# Reading the interface between a nanobody and ribosomal protein bL21

The target is the bacterial large ribosomal subunit protein bL21.

Target sequence: MFAVIKTGGKQYKVAENDVIAVETLGVEPGATVEFEPLMVGTADGVKIGAPVVAGAKVTAEVVDLVRTRRVLIFKKTRRKGYRRLNGHRQSLAKIRVTSISA

Starting nanobody, numbered sequentially along the chain: EVQLVESGGGLVQPGGSLRLSCAASGFTGEYYRDSWVRQAPGKGLEWIGRIIDPYIKAYNPSLKSLVTISRDNSKNTLYLQMNSLRAEDTATYYCAREEGDYDEDDGLHIYEDEYWGQGTTVTVSS

Every structure and binding outcome here is a computed prediction, and none has been measured experimentally.

## CDR3 and the CDR2 strand

Step 1 makes D105->Y in the binder's CDR3, and predicted binding is essentially unchanged. Neither aspartate nor tyrosine holds a steady contact with the target here, so the starting design remains the best so far.

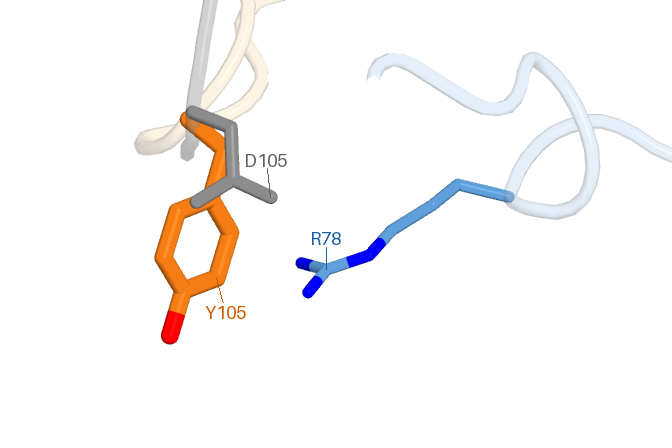
D105->Y near target R78, with the old side chain gray, the new one orange and the target blue. Throughout, dashed lines are the polar contacts of just the one model drawn; the text counts only contacts that most of the models share.

Step 2 combines I56->W in CDR2 with D106->Q in CDR3, and this form is predicted to grip the target far less tightly. Binder I56 rests against the target's strand residues T7 and F35, whereas D106 only grazes target I73 and Q90. The variant cannot be placed reliably. An indole may be too large for the isoleucine's place, though the two mutations are not separated.

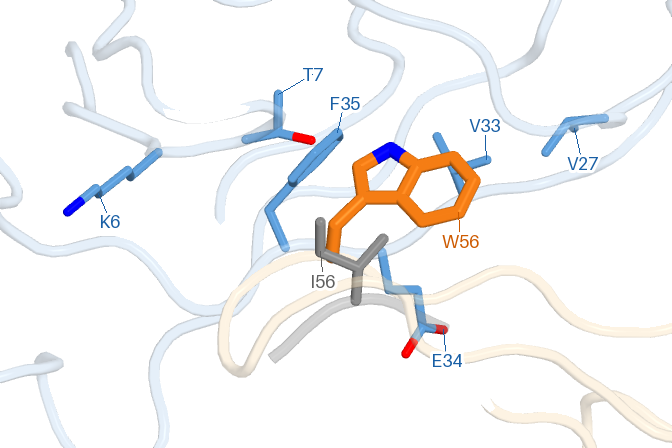
I56->W with target K6, T7, V27, V33, E34 and F35.

In step 3, with R33->K in CDR1 and I56->V, predicted recognition of the target is poorer. Binder R33 had hydrogen-bonded to the backbone of target T24 and leaned on L25, and the variant has no dependable pose to compare. Both changes are conservative, but losing either the guanidinium or a methyl group beside target T7 and F35 could loosen the fit.

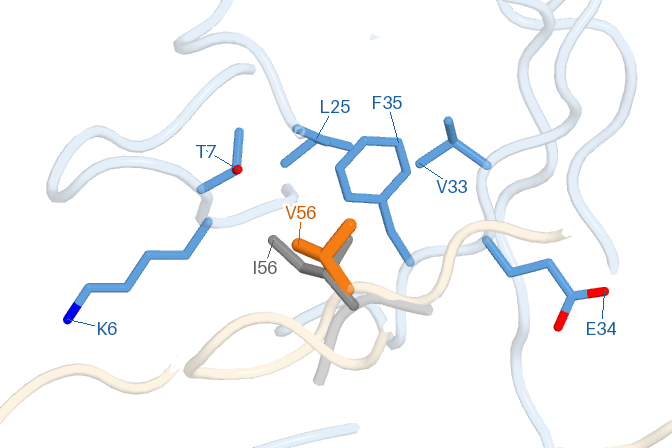
I56->V with target K6, T7, L25, V33, E34 and F35.

Step 4 makes Y111->F in CDR3, giving a stronger predicted binder that becomes the best design so far. The tyrosine lay against target R84, while the phenylalanine just brushes E23. The pose shifts: binder I56, K64 and L108 pick up target L25, E34 and Q90, respectively, and binder Y102 leaves target G8 and G9. The benefit of removing the hydroxyl probably comes through this resettling.

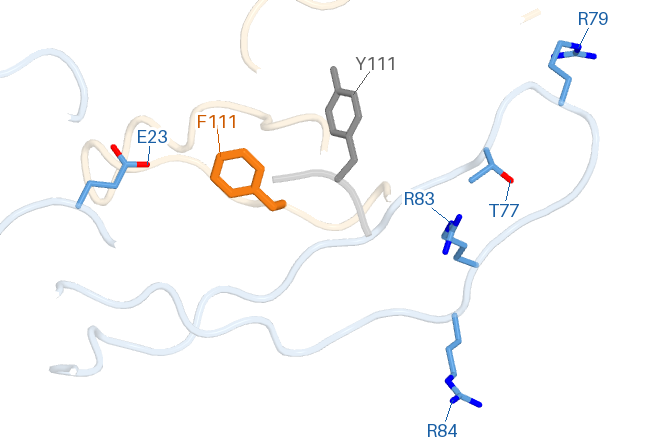
Y111->F with target E23, T77, R79, R83 and R84.

Step 5 adds D53->S in CDR2 and D105->Y, and predicted binding moves upward, so both are kept. Neither position touches the target steadily before or after, and binder R50 and I56 actually lose their contacts with target L25. The contacts therefore do not explain the gain. D105->Y was neutral in step 1, but that was before the pose shifted, so we cannot simply credit the serine.

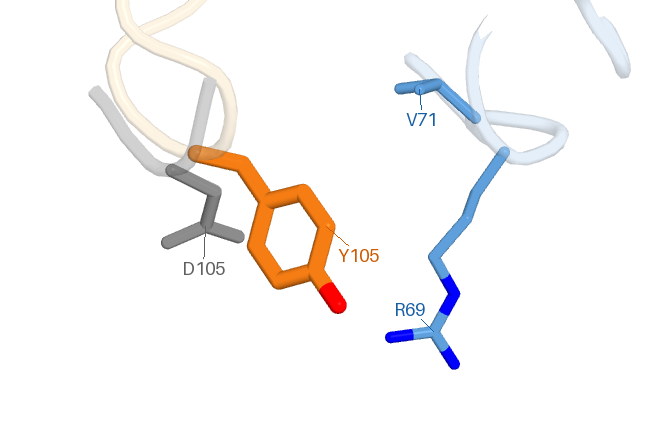
D105->Y with target R69 and V71.

## Along the paired strands

With P54->R and I56->Y, the CDR2 mutations of step 6, binding is expected to be far poorer. Binder P54 had only skimmed target E36, while I56 sat against T7 and F35, and no convincing complex emerges once they are replaced. Crowding by the aromatic ring would echo step 2, although losing the proline could also reshape the loop.

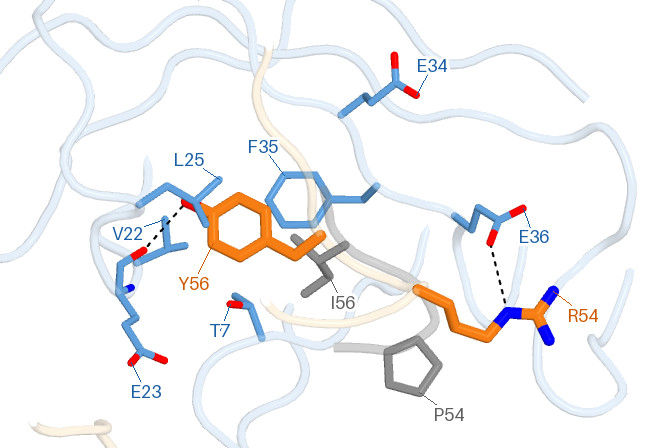
I56->Y and P54->R with target T7, V22, E23, L25, E34, F35 and E36.

Step 7 makes Y59->N alone in CDR2, and the computed change in binding is a decrease. Asparagine keeps the main-chain hydrogen bond to target T32 but loses the ring's packing against E34. Binder K64, in the framework, also comes away from target T32 and E34, and from the like charge of target K57. The tyrosine seems to supply a surface that backbone pairing alone cannot replace.

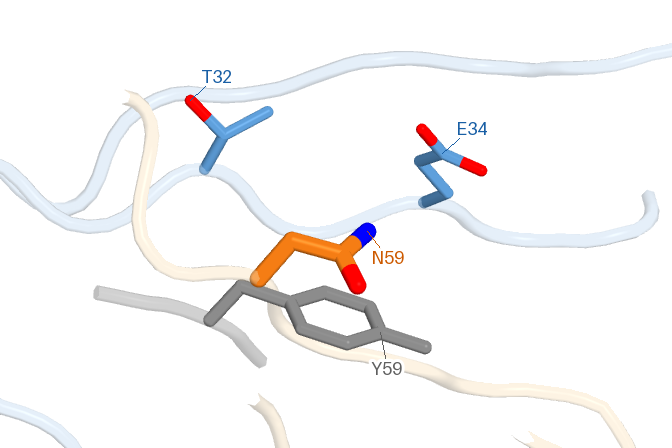
Y59->N with target T32 and E34.

The step 8 form, carrying T28->W in CDR1 and Y55->R in CDR2, is predicted to hold the target far more loosely. Position 28 makes no steady contact with either side chain. Arginine at 55 preserves the main-chain bond to target E36 and the packing against E36 and V52, but loses P51. Aromatic rings sit well against proline, so that is a plausible cost, though an indirect effect of the tryptophan remains possible.

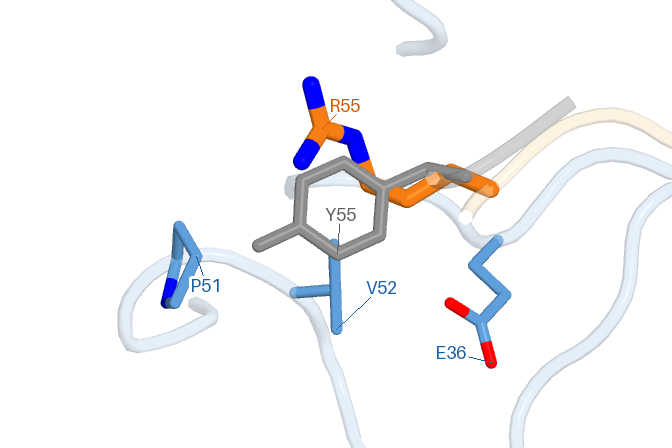
Y55->R with target E36, P51 and V52.

In step 9, with Y55->D and the CDR3 mutation Y115->L, modelled recognition is poorer. The short aspartate still bonds to and touches target E36 but reaches neither P51 nor V52, while binder position 115 has no steady contact either way. Binder R50 regains its bond to the target L25 backbone and D106 meets target Q90, apparently without making up for the missing ring.

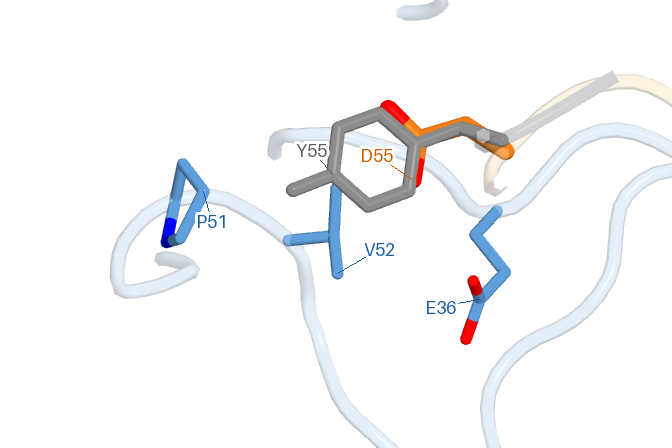
Y55->D with target E36, P51 and V52.

## CDR3 beside target E23

Step 10 makes H109->Y, giving a weaker predicted binder than the best design so far. Binder H109, which began against target N86, by now hydrogen-bonds to E23 through both backbone and side chain. Tyrosine keeps no steady contact at all. The compact imidazole presumably offers this acidic residue a geometry that the longer phenol cannot.

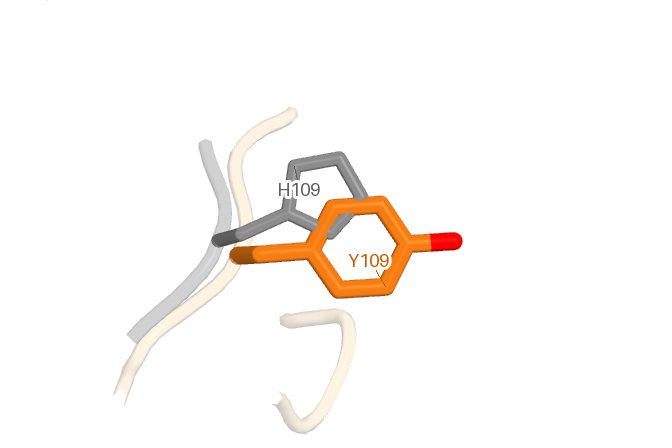
H109->Y, with the old binder laid onto the new pose and no target residue close enough to draw.

## The side chains of CDR2

Step 11 pairs I56->D with Y59->H, and predicted binding moves sharply downward. The original binder residues covered target T7, F35 and E34 and paired with the T32 backbone, whereas the variant finds no trustworthy pose. A carboxylate beside a phenylalanine would be costly to desolvate, but the smaller ring at 59 may contribute too.

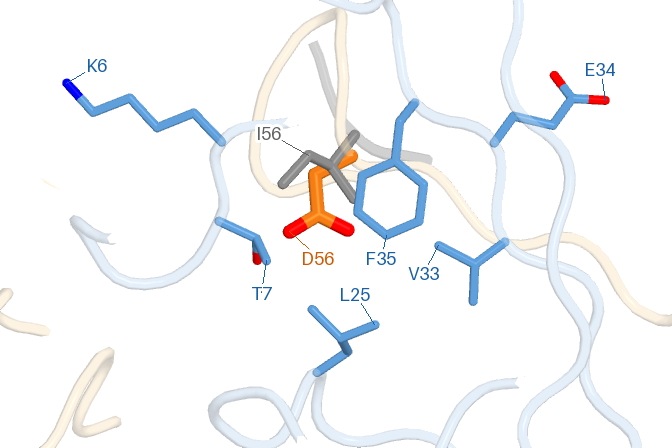
I56->D, with the variant laid onto the earlier design's pose, beside target K6, T7, L25, V33, E34 and F35.

If I56->D comes instead with E112->S in CDR3, as in step 12, binding is again expected to be far poorer. Binder E112 had no steady contact to lose, yet the placement is once more uncertain. That strengthens the suspicion that the shared aspartate is ill suited to target T7 and F35.

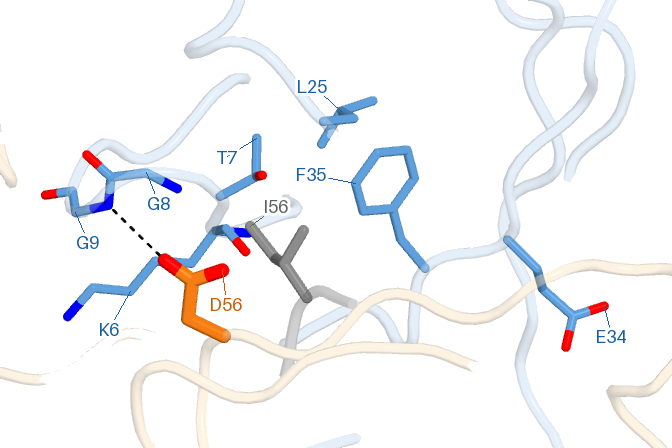
I56->D with target K6, T7, G8, G9, L25, E34 and F35.

For A58->H with Y59->N in step 13, the predicted change is a large decrease. Binder A58 lies lightly against target V27, T32 and V33, and this variant has no well-defined pose. Since Y59->N alone cost less and kept its bond to target T32, the histidine probably adds to the damage by crowding the paired strands.

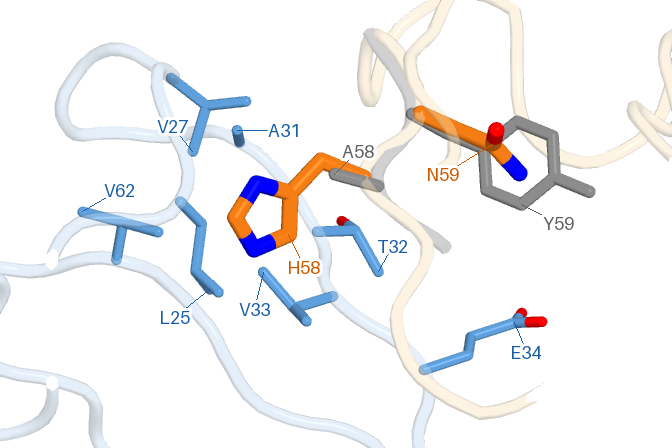
A58->H and Y59->N, with the variant laid onto the earlier design's pose, beside target L25, V27, A31, T32, V33, E34 and V62.

The R50->L form in step 14 is predicted to grip far less tightly. Binder R50 lies on target G26 and hydrogen-bonds to its backbone, and with leucine the complex cannot be modelled with confidence. Glycine leaves its main chain accessible to a long hydrogen-bond donor, and leucine's lack of both reach and donor groups is the likely problem.

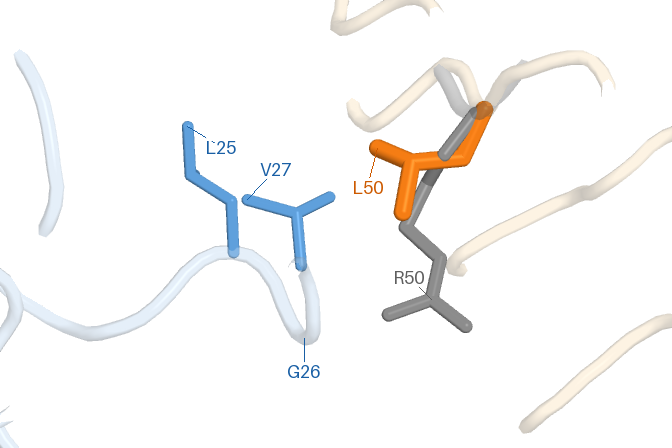
R50->L with target L25, G26 and V27.

In step 15, with T28->W and I56->Y, computed recognition is far poorer. Of the two original residues, only I56 had steady contacts, with target T7 and F35. The pose becomes unreliable, which did not happen with T28->W in step 8, so the bulk at 56 is the likelier cause.

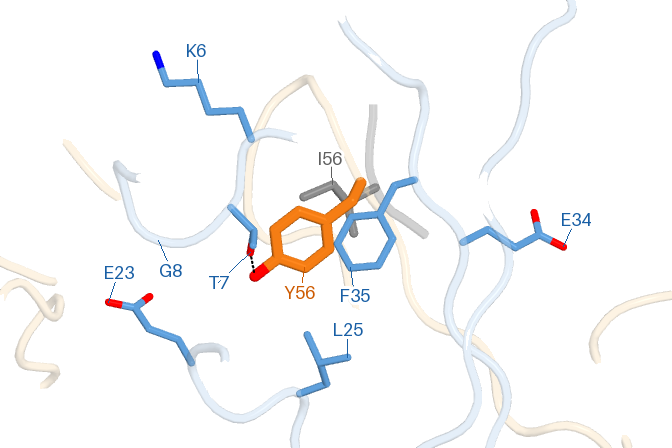
I56->Y with target K6, T7, G8, E23, L25, E34 and F35.

## CDR3 and the target strand around I73

Step 16 brings D101->Y and D106->S into CDR3, giving a stronger predicted binder, and both are kept. Where D101 had no steady partner, tyrosine lies against target K76. Position 106 stays peripheral, trading light contact with target V71 and Q90 for V71, L72 and I73. Meanwhile binder D103 settles against target I73 and bonds to the F74 backbone, and binder Y105 reaches target L72. The loop appears to seat more fully along this strand, though neither mutation can take the credit alone.

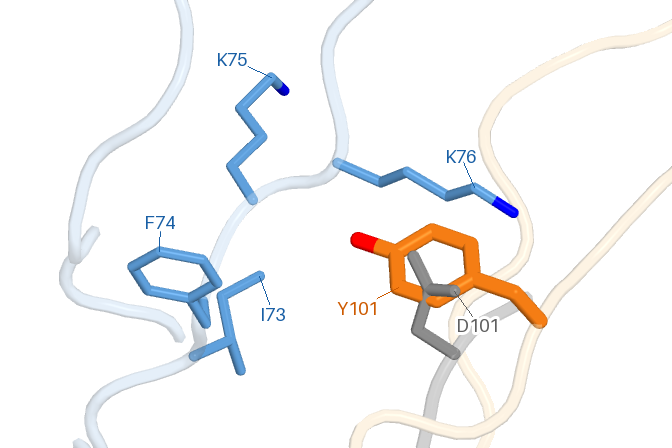
D101->Y with target I73, F74, K75 and K76.

## The whole interface

The best design overall carries D53->S, D101->Y, D105->Y, D106->S and Y111->F. It is predicted to bind far better than the start, with a confidently modelled interface.

Final sequence: EVQLVESGGGLVQPGGSLRLSCAASGFTGEYYRDSWVRQAPGKGLEWIGRIISPYIKAYNPSLKSLVTISRDNSKNTLYLQMNSLRAEDTATYYCAREEGYYDEYSGLHIFEDEYWGQGTTVTVSS

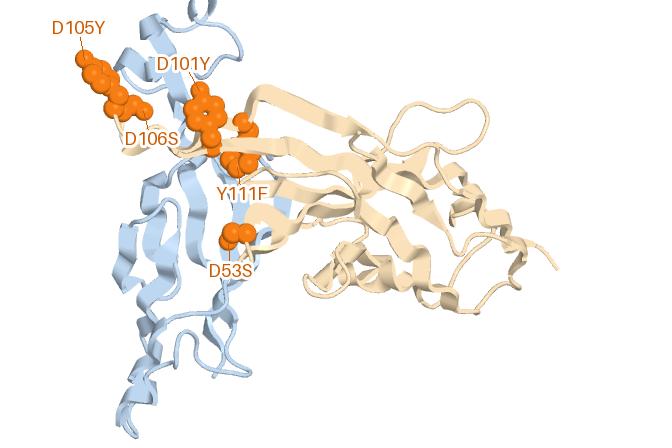
The final complex, with the target pale blue, the binder pale orange and the side chains that differ from the start as orange spheres.

The predictions favor a binder whose CDR2 pairs with the target backbone, joining binder Y55, K57 and Y59 to target E36, E34 and T32. Along that strand they favor aromatic rings at 55, against target P51 and V52, and at 59, against E34, with a small residue at 58. Isoleucine appears to suit position 56: every variant with a larger, smaller or charged residue there fares worse, although each also carries a second mutation. Arginine at 50 and histidine at 109 supply hydrogen bonds to target G26 and E23.

Elsewhere in CDR3, the predictions favor phenylalanine at 111 and a less acidic loop, with tyrosines at 101 and 105 lying along target L72 to K76 and binder D103 retained for its bond to target F74. They argue against adding bulk or charge at 56, crowding 58, trading the rings at 55 and 59 for charged or short polar side chains, and removing the hydrogen-bonding groups at 50 and 109.